# Design review: a minibinder against a Bacillaceae serine/threonine protein kinase

The target is a serine/threonine protein kinase from Bacillaceae.

Target sequence: MNHSVPTWYLEDFCVQYLNNIPYKLKSPFDFSFMEQYGEVFKIYDDQDSGNICFGVKNGDKKYFIKFAGAPTEQYSGKPEDAIARLKSAVPIYQDLAHPNLIRFIKAKEVEKGFAAIFEWTDAECMGRMYPMSREKFLQMPDRTRIEVFNDILAFHIHVIKQGYVAIDFYDGSILYDFGTKKTLICDIDFYAKMPYVNTMGRMWGSSRFMSPEEFTLGADIDEITNVYLIGAVAFALFGGETDRSAEKWRLGDELYKVALKAVDDNRNKRQQSLSEFEREWNKACLNKL

Starting binder: LTAEEFRKITRATLRQLLDVHRQIEITEKMLSDEENSPEPNSDDKKARIAAHKARLVALRAEMIRLKILALKYLDMRKAAQ

Computed backbone of the complex, before any changes:
Amino acid sequence: MNHSVPTWYLEDFCVQYLNNIPYKLKSPFDFSFMEQYGEVFKIYDDQDSGNICFGVKNGDKKYFIKFAGAPTEQYSGKPEDAIARLKSAVPIYQDLAHPNLIRFIKAKEVEKGFAAIFEWTDAECMGRMYPMSREKFLQMPDRTRIEVFNDILAFHIHVIKQGYVAIDFYDGSILYDFGTKKTLICDIDFYAKMPYVNTMGRMWGSSRFMSPEEFTLGADIDEITNVYLIGAVAFALFGGETDRSAEKWRLGDELYKVALKAVDDNRNKRQQSLSEFEREWNKACLNKL
Amino acid sequence: LTAEEFRKITRATLRQLLDVHRQIEITEKMLSDEENSPEPNSDDKKARIAAHKARLVALRAEMIRLKILALKYLDMRKAAQ
């Protein structure tokens, strides 16, 4: 009989245990339903989205579970709003299914929340919050990093083709498996169907990857916006990130010019489609030879 | 100290416990990566593996210490109310 691991509760701060793993909440929450998926081996309790995430192992299979409805410390909104947002993300993962997207399996309503269940990946995150994995990736050969970039570009061409636009994509959305050499994208919860208009002013996302129109109330958010995003990714993988200077660029002048055009503040001066970006990029890659 | 001051100290202690657990997870991954590396088992590699193992022992001891301390501060908070 597991009379178990204490719950540490201090009014607006709580530490609980699941499978001997401590994690934090604002107040106690019952995760006993997680047992149906197997043994919890990882908990991600620091999101400000209103989600808490789990790695769960059952025999030879592992799952990544996003859960909305728990009182997470970094989330100041209503649990119902977090649940609604995660529910609305399910069709996005279904509609945008792709070899380079984490694989959605199913969703489940529970009494006080909502779970979205994905296939687990051991791929490592390229976000700044994982500096060891990020450094390891950025030291890989140019050819490897170009292949990852091309996978990200191909996925976003797919996104546009399905009638969506990427919102809130950044280097933390990029996963790389060094063993299998596979690129996976995660955290596409905010991708939206086109046509889309900026009703927020400053939209969700990392400013390092956001176009000027993503800060402009009433602006159209569309494929040309995602050309800027792809250019910003090129500078994150091959250049100085927000420092667009050629001194920081590692892939030669022709590829630099293609990426620099994509991040022009003037939308009309960018490539007008991701396919146009791809054609210019591929041409520049051949001339580099 | 007041009950509120003990609440703050207990909360800080529990945050340290959570951070120590994250350091355990990071150090376990570093150790696993070293042990599974195809790199030859040089004296330098052996030293890095031993350092990770020693760090894990220290981190696990610190986690136990922080649990005990958190219980102590919770009891002191109750006494201060």
């Amino acid at each position: 009989m597991n009379h178990s691991v204490p719950t540490w509760y201090l009014e607006d701060f709580c530490v609980q245990y699941l499978n001997n793993i401590p994690y934090k909440l604002k107040s106690p929450f019952d995760f006993s339903f997680m047992e149906q998926y197997g043994e919890v081996f990882k908990i991600y309790d620091d999101q400000d989205s209103g989600n808490i995430c789990f790695g769960v192992k059952n025999g030879d299979k592992k799952y990544f579970i996003k859960f909305a409805g728990a009182p997470t410390e970094q989330y100041s909104g209503k649990p119902e709003d977090a649940i609604a947002r995660l529910k609305s993300a399910v069709p996005i993962y279904q509609d945008l299914a792709h070899p380079n997207l984490i694989r959605f399996i199913k969703a489940k309503e529970v009494e006080k929340g909502f779970a979205a269940i994905f296939e687990w990946t051991d791929a490592e995150c390229m976000g700044r919050m994982y500096p060891m994995s990020r450094e390891k990736f950025l030291q890989m050969p140019d050819r490897t990093r170009i292949e990852v970039f091309n996978d990200i570009l191909a996925f976003h061409i797919h996104v546009i083709k399905q009638g969506y636009v990427a919102i809130d994509f950044y280097d933390g959305s990029i996963l790389y498996d060094f063993g299998t050499k596979k690129t996976l994208i995660c955290d596409i919860d905010f991708y939206a169907k086109m046509p889309y208009v900026n009703t927020m002013g400053r939209m969700w996302g990392s400013s390092r990857f956001m176009s000027p129109e993503e800060f402009t109330l009433g602006a159209d958010i569309d494929e040309i916006t995602n050309v800027y995003l792809i250019g910003a990714v090129a500078f994150a993988l091959f250049g100085g990130e927000t420092d667009r200077s050629a001194e920081k660029w590692r892939l030669g002048d022709e590829l630099y010019k293609v990426a620099l055009k994509a991040v022009d503040d003037n939308r009309n001066k960018r490539q007008q489609s991701l396919s146009e970006f791809e054609r210019e990029w591929n041409k520049a890659c051949l001339n580099k030879l | 100290l007041t009950a509120e001051e003990f609440r703050k100290i207990t909360r800080a202690t529990l945050r340290q416990l959570l951070d120590v657990h994250r350091q355990i997870e990071i150090t376990e991954k570093m150790l696993s990566d070293e042990e599974n590396s195809p790199e030859p088992n040089s004296d330098d590699k052996k030293a890095r593996i031993a350092a990770h193992k020693a760090r894990l022992v220290a981190l696990r001891a610190e986690m136990i210490r922080l649990k005990i301390l958190a219980l102590k501060y919770l009891d002191m908070r109750k006494a201060a109310q």

Every structure and binding outcome described here is computed rather than measured.

## Round 1: L14R

L14R replaces a helix 1 leucine that rests against the target's W8, F13 and V15. This binder is predicted to bind far more weakly than the starting sequence, which remains the working design. No reliable bound pose emerges, probably because arginine brings a charge into a hydrophobic patch.

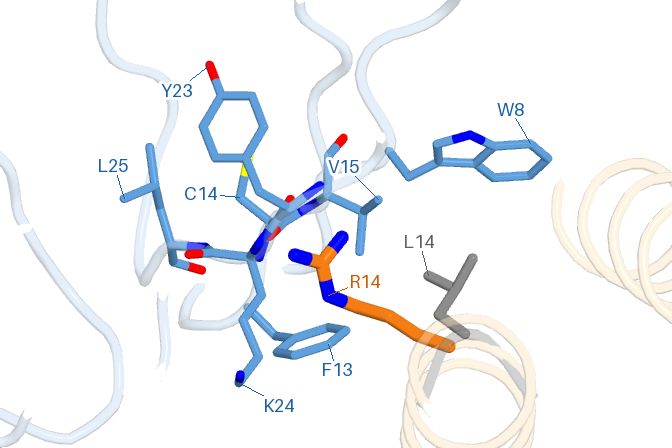
L14R laid onto the earlier pose, with the old side chain gray, the new one orange, and target residues including W8, F13 and V15 blue. Only one of the repeated predictions is pictured each time, with dashes for its possible hydrogen bonds; the text counts only contacts that most of the models share.

## Round 2: H21E

H21E puts an acid in place of the helix 1 histidine touching target P22. The change seems to hurt predicted binding badly and is dropped. The binder cannot be placed with confidence, suggesting that glutamate is a poor substitute for a ring lying against proline.

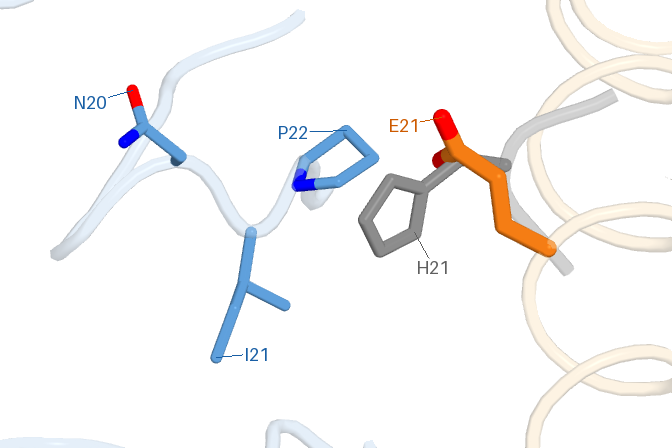
H21E beside target N20, I21 and P22.

## Round 3: L74F

L74F enlarges a helix 2 residue that contacts target W8. In the prediction, this variant looks like a better binder, and it becomes the working design. F74 keeps W8 and also reaches target L10. The broader nonpolar contact apparently outweighs the loss of a salt bridge between binder R22 and target D45.

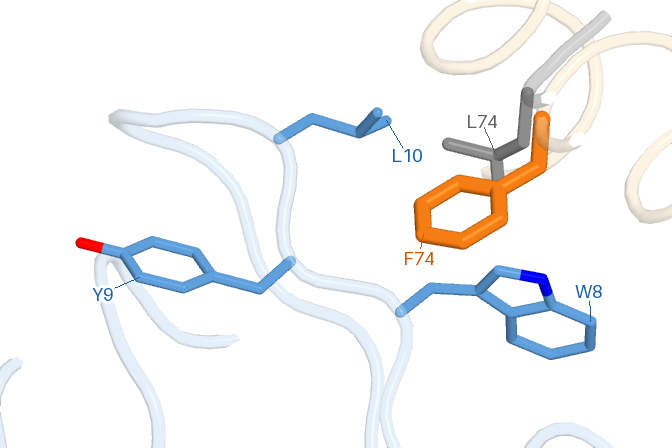
L74F beside target W8, Y9 and L10.

## Round 4: H21R and M30Q

H21R and M30Q alter helix 1, where H21 now meets target I21 and P22, and M30 meets target M132. As far as predicted binding goes, the pair is highly detrimental, and neither is kept. No convincing complex forms. Losing the histidine ring would fit round 2, but M30Q could also be responsible.

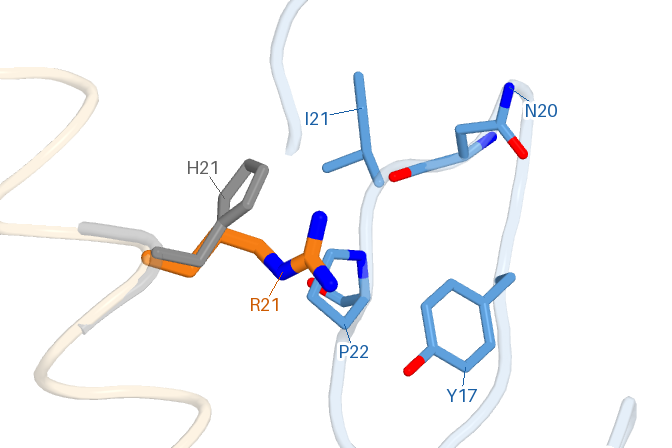
H21R laid onto the earlier pose, near target Y17, N20, I21 and P22.

## Round 5: R15M

R15M removes a helix 1 arginine that lies against target F13 and pairs with target E73. This binder is expected to bind about as strongly as the working design, so R15 stays. M15 touches target F13 and K24, perhaps offsetting the missing salt bridge. Binder H21 and K67 lose contact with target I21 and Y17, respectively.

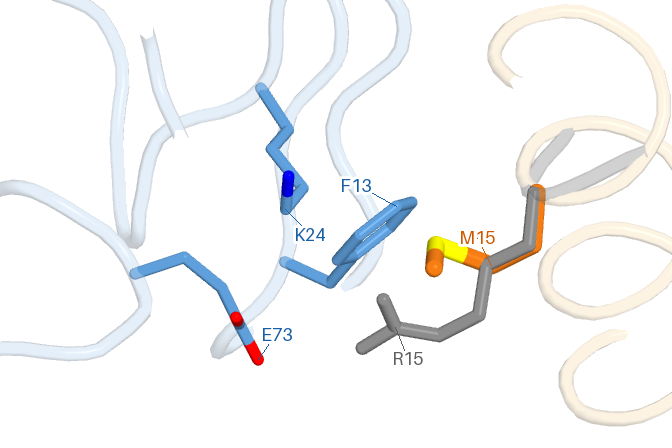
R15M beside target F13, K24 and E73.

## Round 6: L14F

L14F puts a ring where the binder's leucine meets target W8, F13 and V15. The change seems to hurt modelled binding severely and is set aside. F14 trades target F13 for L10, while binder R7, R11 and L17 lose target L10, E73 and P22, respectively. The extra bulk probably disturbs how helix 1 sits.

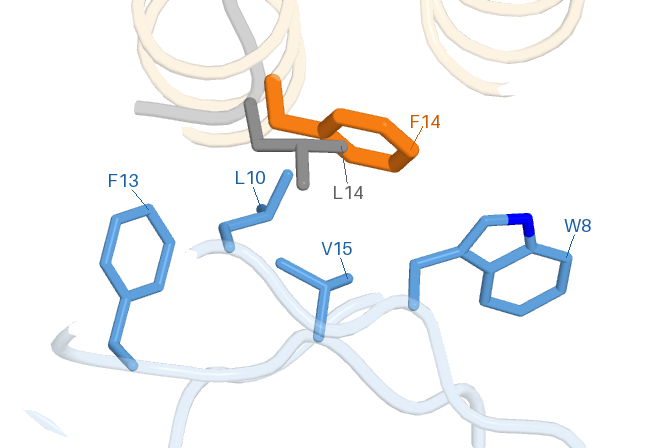
L14F among target W8, L10, F13 and V15.

## Round 7: F74I and R77S

F74I and R77S shrink two helix 2 residues: F74 covers target W8 and L10, and R77 leans on L10. The modelled variant looks like a much worse binder and is rejected. I74 reaches only W8, S77 makes no lasting contact, and binder L17 loses target P22. Uncovering L10 is a plausible cause, though the two substitutions cannot be separated.

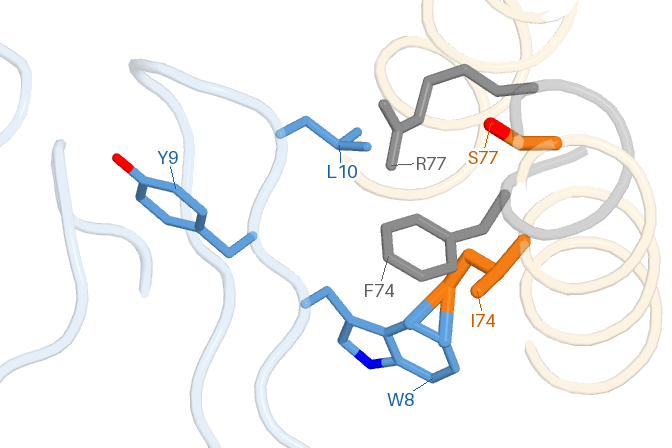
F74I and R77S beside target W8, Y9 and L10.

## Round 8: I26F

I26F enlarges a helix 1 residue that only grazes target M132. For predicted binding, the substitution is roughly neutral, so I26 stays. F26 settles against M132 and binder R22 regains target D45, but binder R11 loses its salt bridge to target E73. These shifts may cancel out.

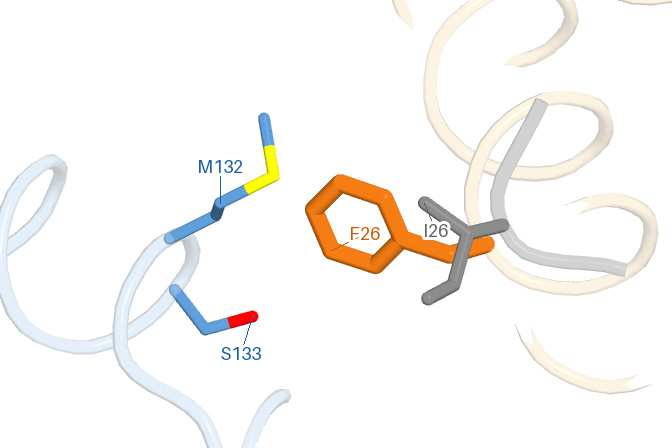
I26F beside target M132 and S133.

## Round 9: F74Y

F74Y adds a hydroxyl to the binder ring spanning target W8 and L10. This binder is computed to bind far more weakly than the working design, which keeps F74. Y74 contacts only W8, and binder L17 loses target P22. The hydroxyl may be hard to accommodate here, pushing the ring off L10.

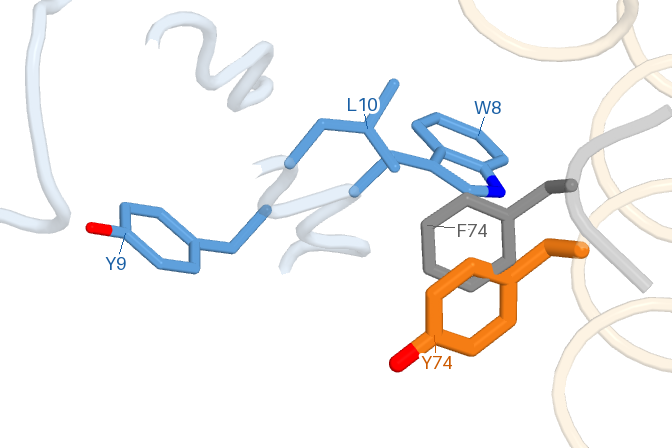
F74Y beside target W8, Y9 and L10.

## Round 10: R7P

R7P replaces an arginine early in helix 1 that rests on target L10. The change seems to hurt greatly in the prediction and is discarded. The binder finds no dependable pose. Proline lacks the backbone NH used in helical hydrogen bonds, so it may distort this turn as well as remove the contact.

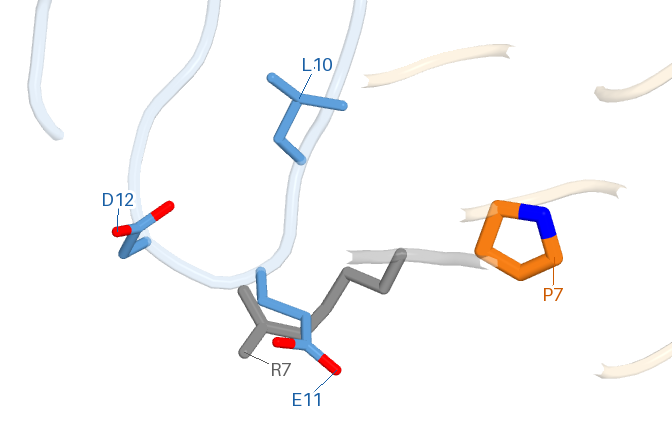
R7P beside target L10, E11 and D12.

## Round 11: E25Q

E25Q neutralizes a helix 1 glutamate that only brushes target I21 and K42 in the working design. The variant looks like a far worse binder when modelled, so E25 stays. No trustworthy pose results. Such light contacts hardly explain this, but E25 forms a salt bridge with K42 in the starting complex, so its charge may matter.

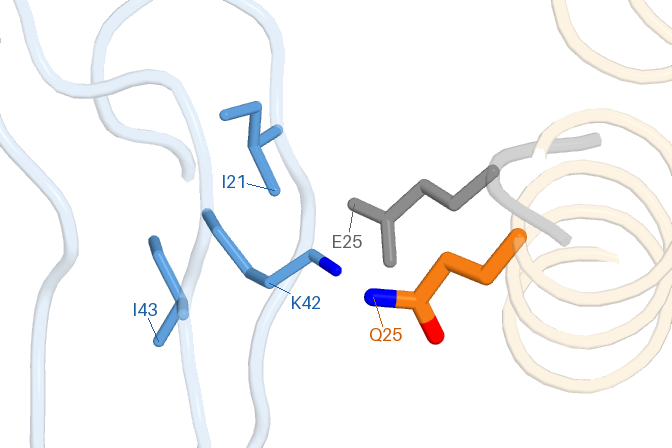
E25Q beside target I21, K42 and I43.

## Round 12: R77Y

R77Y swaps the helix 2 arginine lying on target L10 for an aromatic residue. As far as computed binding goes, it is beneficial, and it joins the working design. Y77 touches the same leucine, and its rigid ring may cover that nonpolar side chain better than a flexible, charged arginine does.

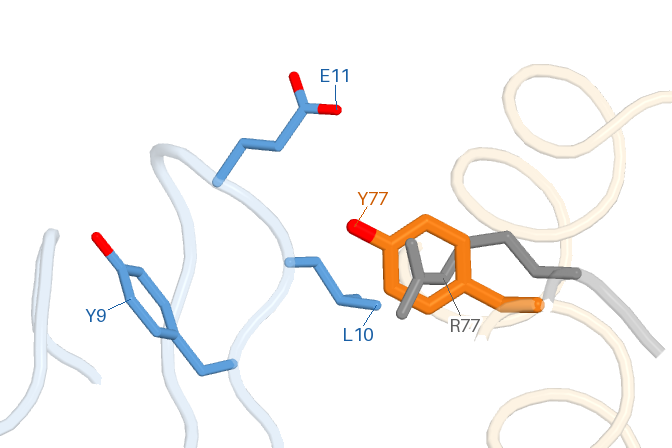
R77Y beside target Y9, L10 and E11.

## Round 13: L18F

L18F enlarges the helix 1 leucine nestled among target V15, P22, Y23 and K24. This binder is predicted to bind much more weakly than the working design and is not kept. F18 has the same partners, while binder H21 loses target I21 and binder L71 gains contact with target W8. Crowding is possible, but the contacts do not explain so large a drop.

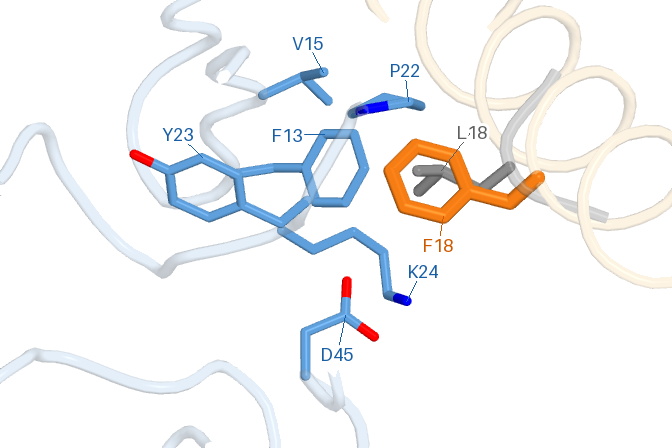
L18F among target V15, P22, Y23 and K24.

## Round 14: K67P and L71Q

K67P and L71Q alter helix 2, where K67 contacts target Y17 and L71 skims target W8. Together they seem to help predicted binding, and both enter the working design. P67 now rests on W8, Q71 hydrogen-bonds to it, and binder M63 gains target P22. Proline may reshape the helix favorably, but neither substitution can be credited alone.

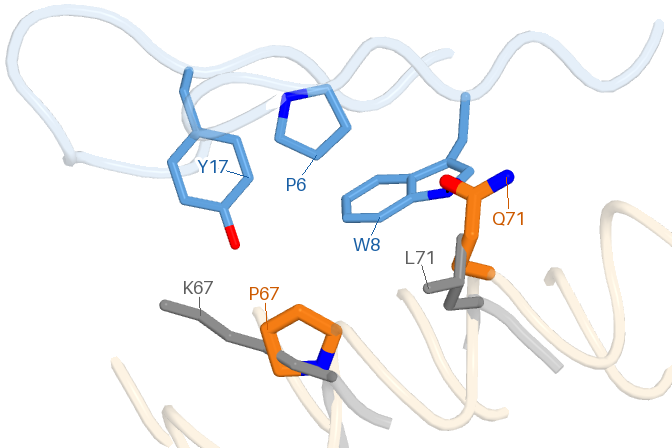
K67P and L71Q near target P6, W8 and Y17.

## Round 15: L18R

L18R introduces a charge where the binder's leucine meets target V15, P22, Y23 and K24. The variant looks like a far worse binder in the prediction, so L18 stays. Its placement on the target is uncertain. Arginine is probably too long and polar for this site, and K24 may repel it.

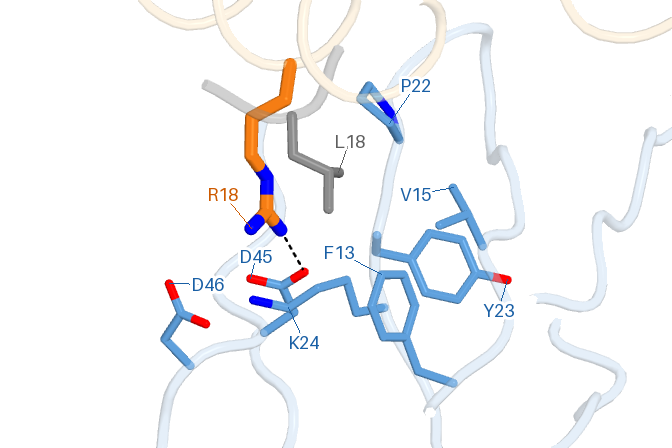
L18R near target V15, P22, Y23, K24, D45 and D46.

## Round 16: R11K

R11K shortens a helix 1 residue that lies on target F13 and pairs with target E73. For expected binding, it is about neutral, and the working design keeps R11. K11 retains F13 without the salt bridge, suggesting that this charge pair contributes little.

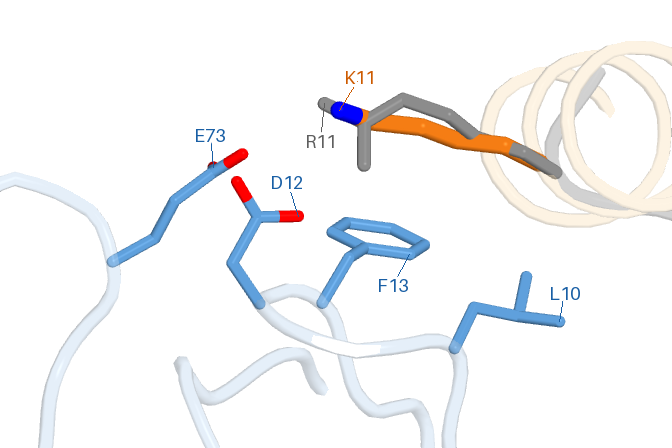
R11K near target L10, D12, F13 and E73.

## The final design and what the target wants

The best design carries L74F, R77Y, K67P and L71Q, and is predicted to bind far better than the start, with a confidently modelled interface.

Final binder: LTAEEFRKITRATLRQLLDVHRQIEITEKMLSDEENSPEPNSDDKKARIAAHKARLVALRAEMIRLPILAQKYFDMYKAAQ

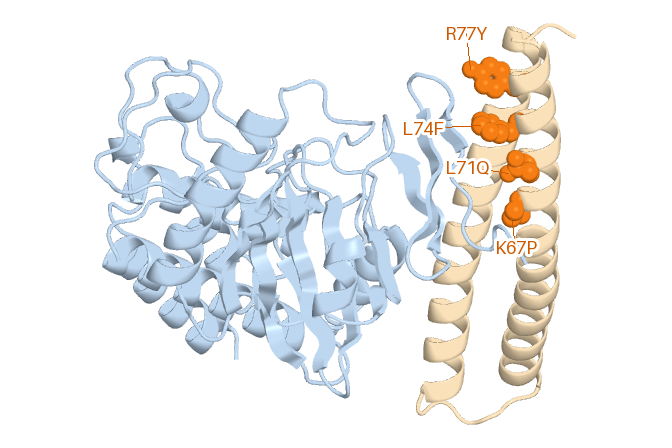
The final complex, with the target pale blue, the binder pale orange and the side chains that differ from the start as orange spheres.

The predictions favor a closely fitted nonpolar core on helix 1: binder L14 against target W8, F13 and V15, and binder L18 against target V15, P22, Y23 and K24. Both positions strongly prefer leucine to phenylalanine or arginine. The models also favor keeping binder H21 against target I21 and P22, and a negative charge at binder position 25 near target K42. Binder positions 11, 15 and 26 each tolerate the one substitution tried, and neither salt bridge to target E73 appears essential by itself.

On helix 2, the predictions favor covering target W8 and L10. Phenylalanine suits position 74, and tyrosine suits 77, where it also hydrogen-bonds to target E11 in the final complex. Binder P67 and Q71 are favored as a pair around W8. The models argue against tyrosine at 74, smaller side chains at 74 and 77 together, proline at 7, and added bulk or charge at the two core leucines.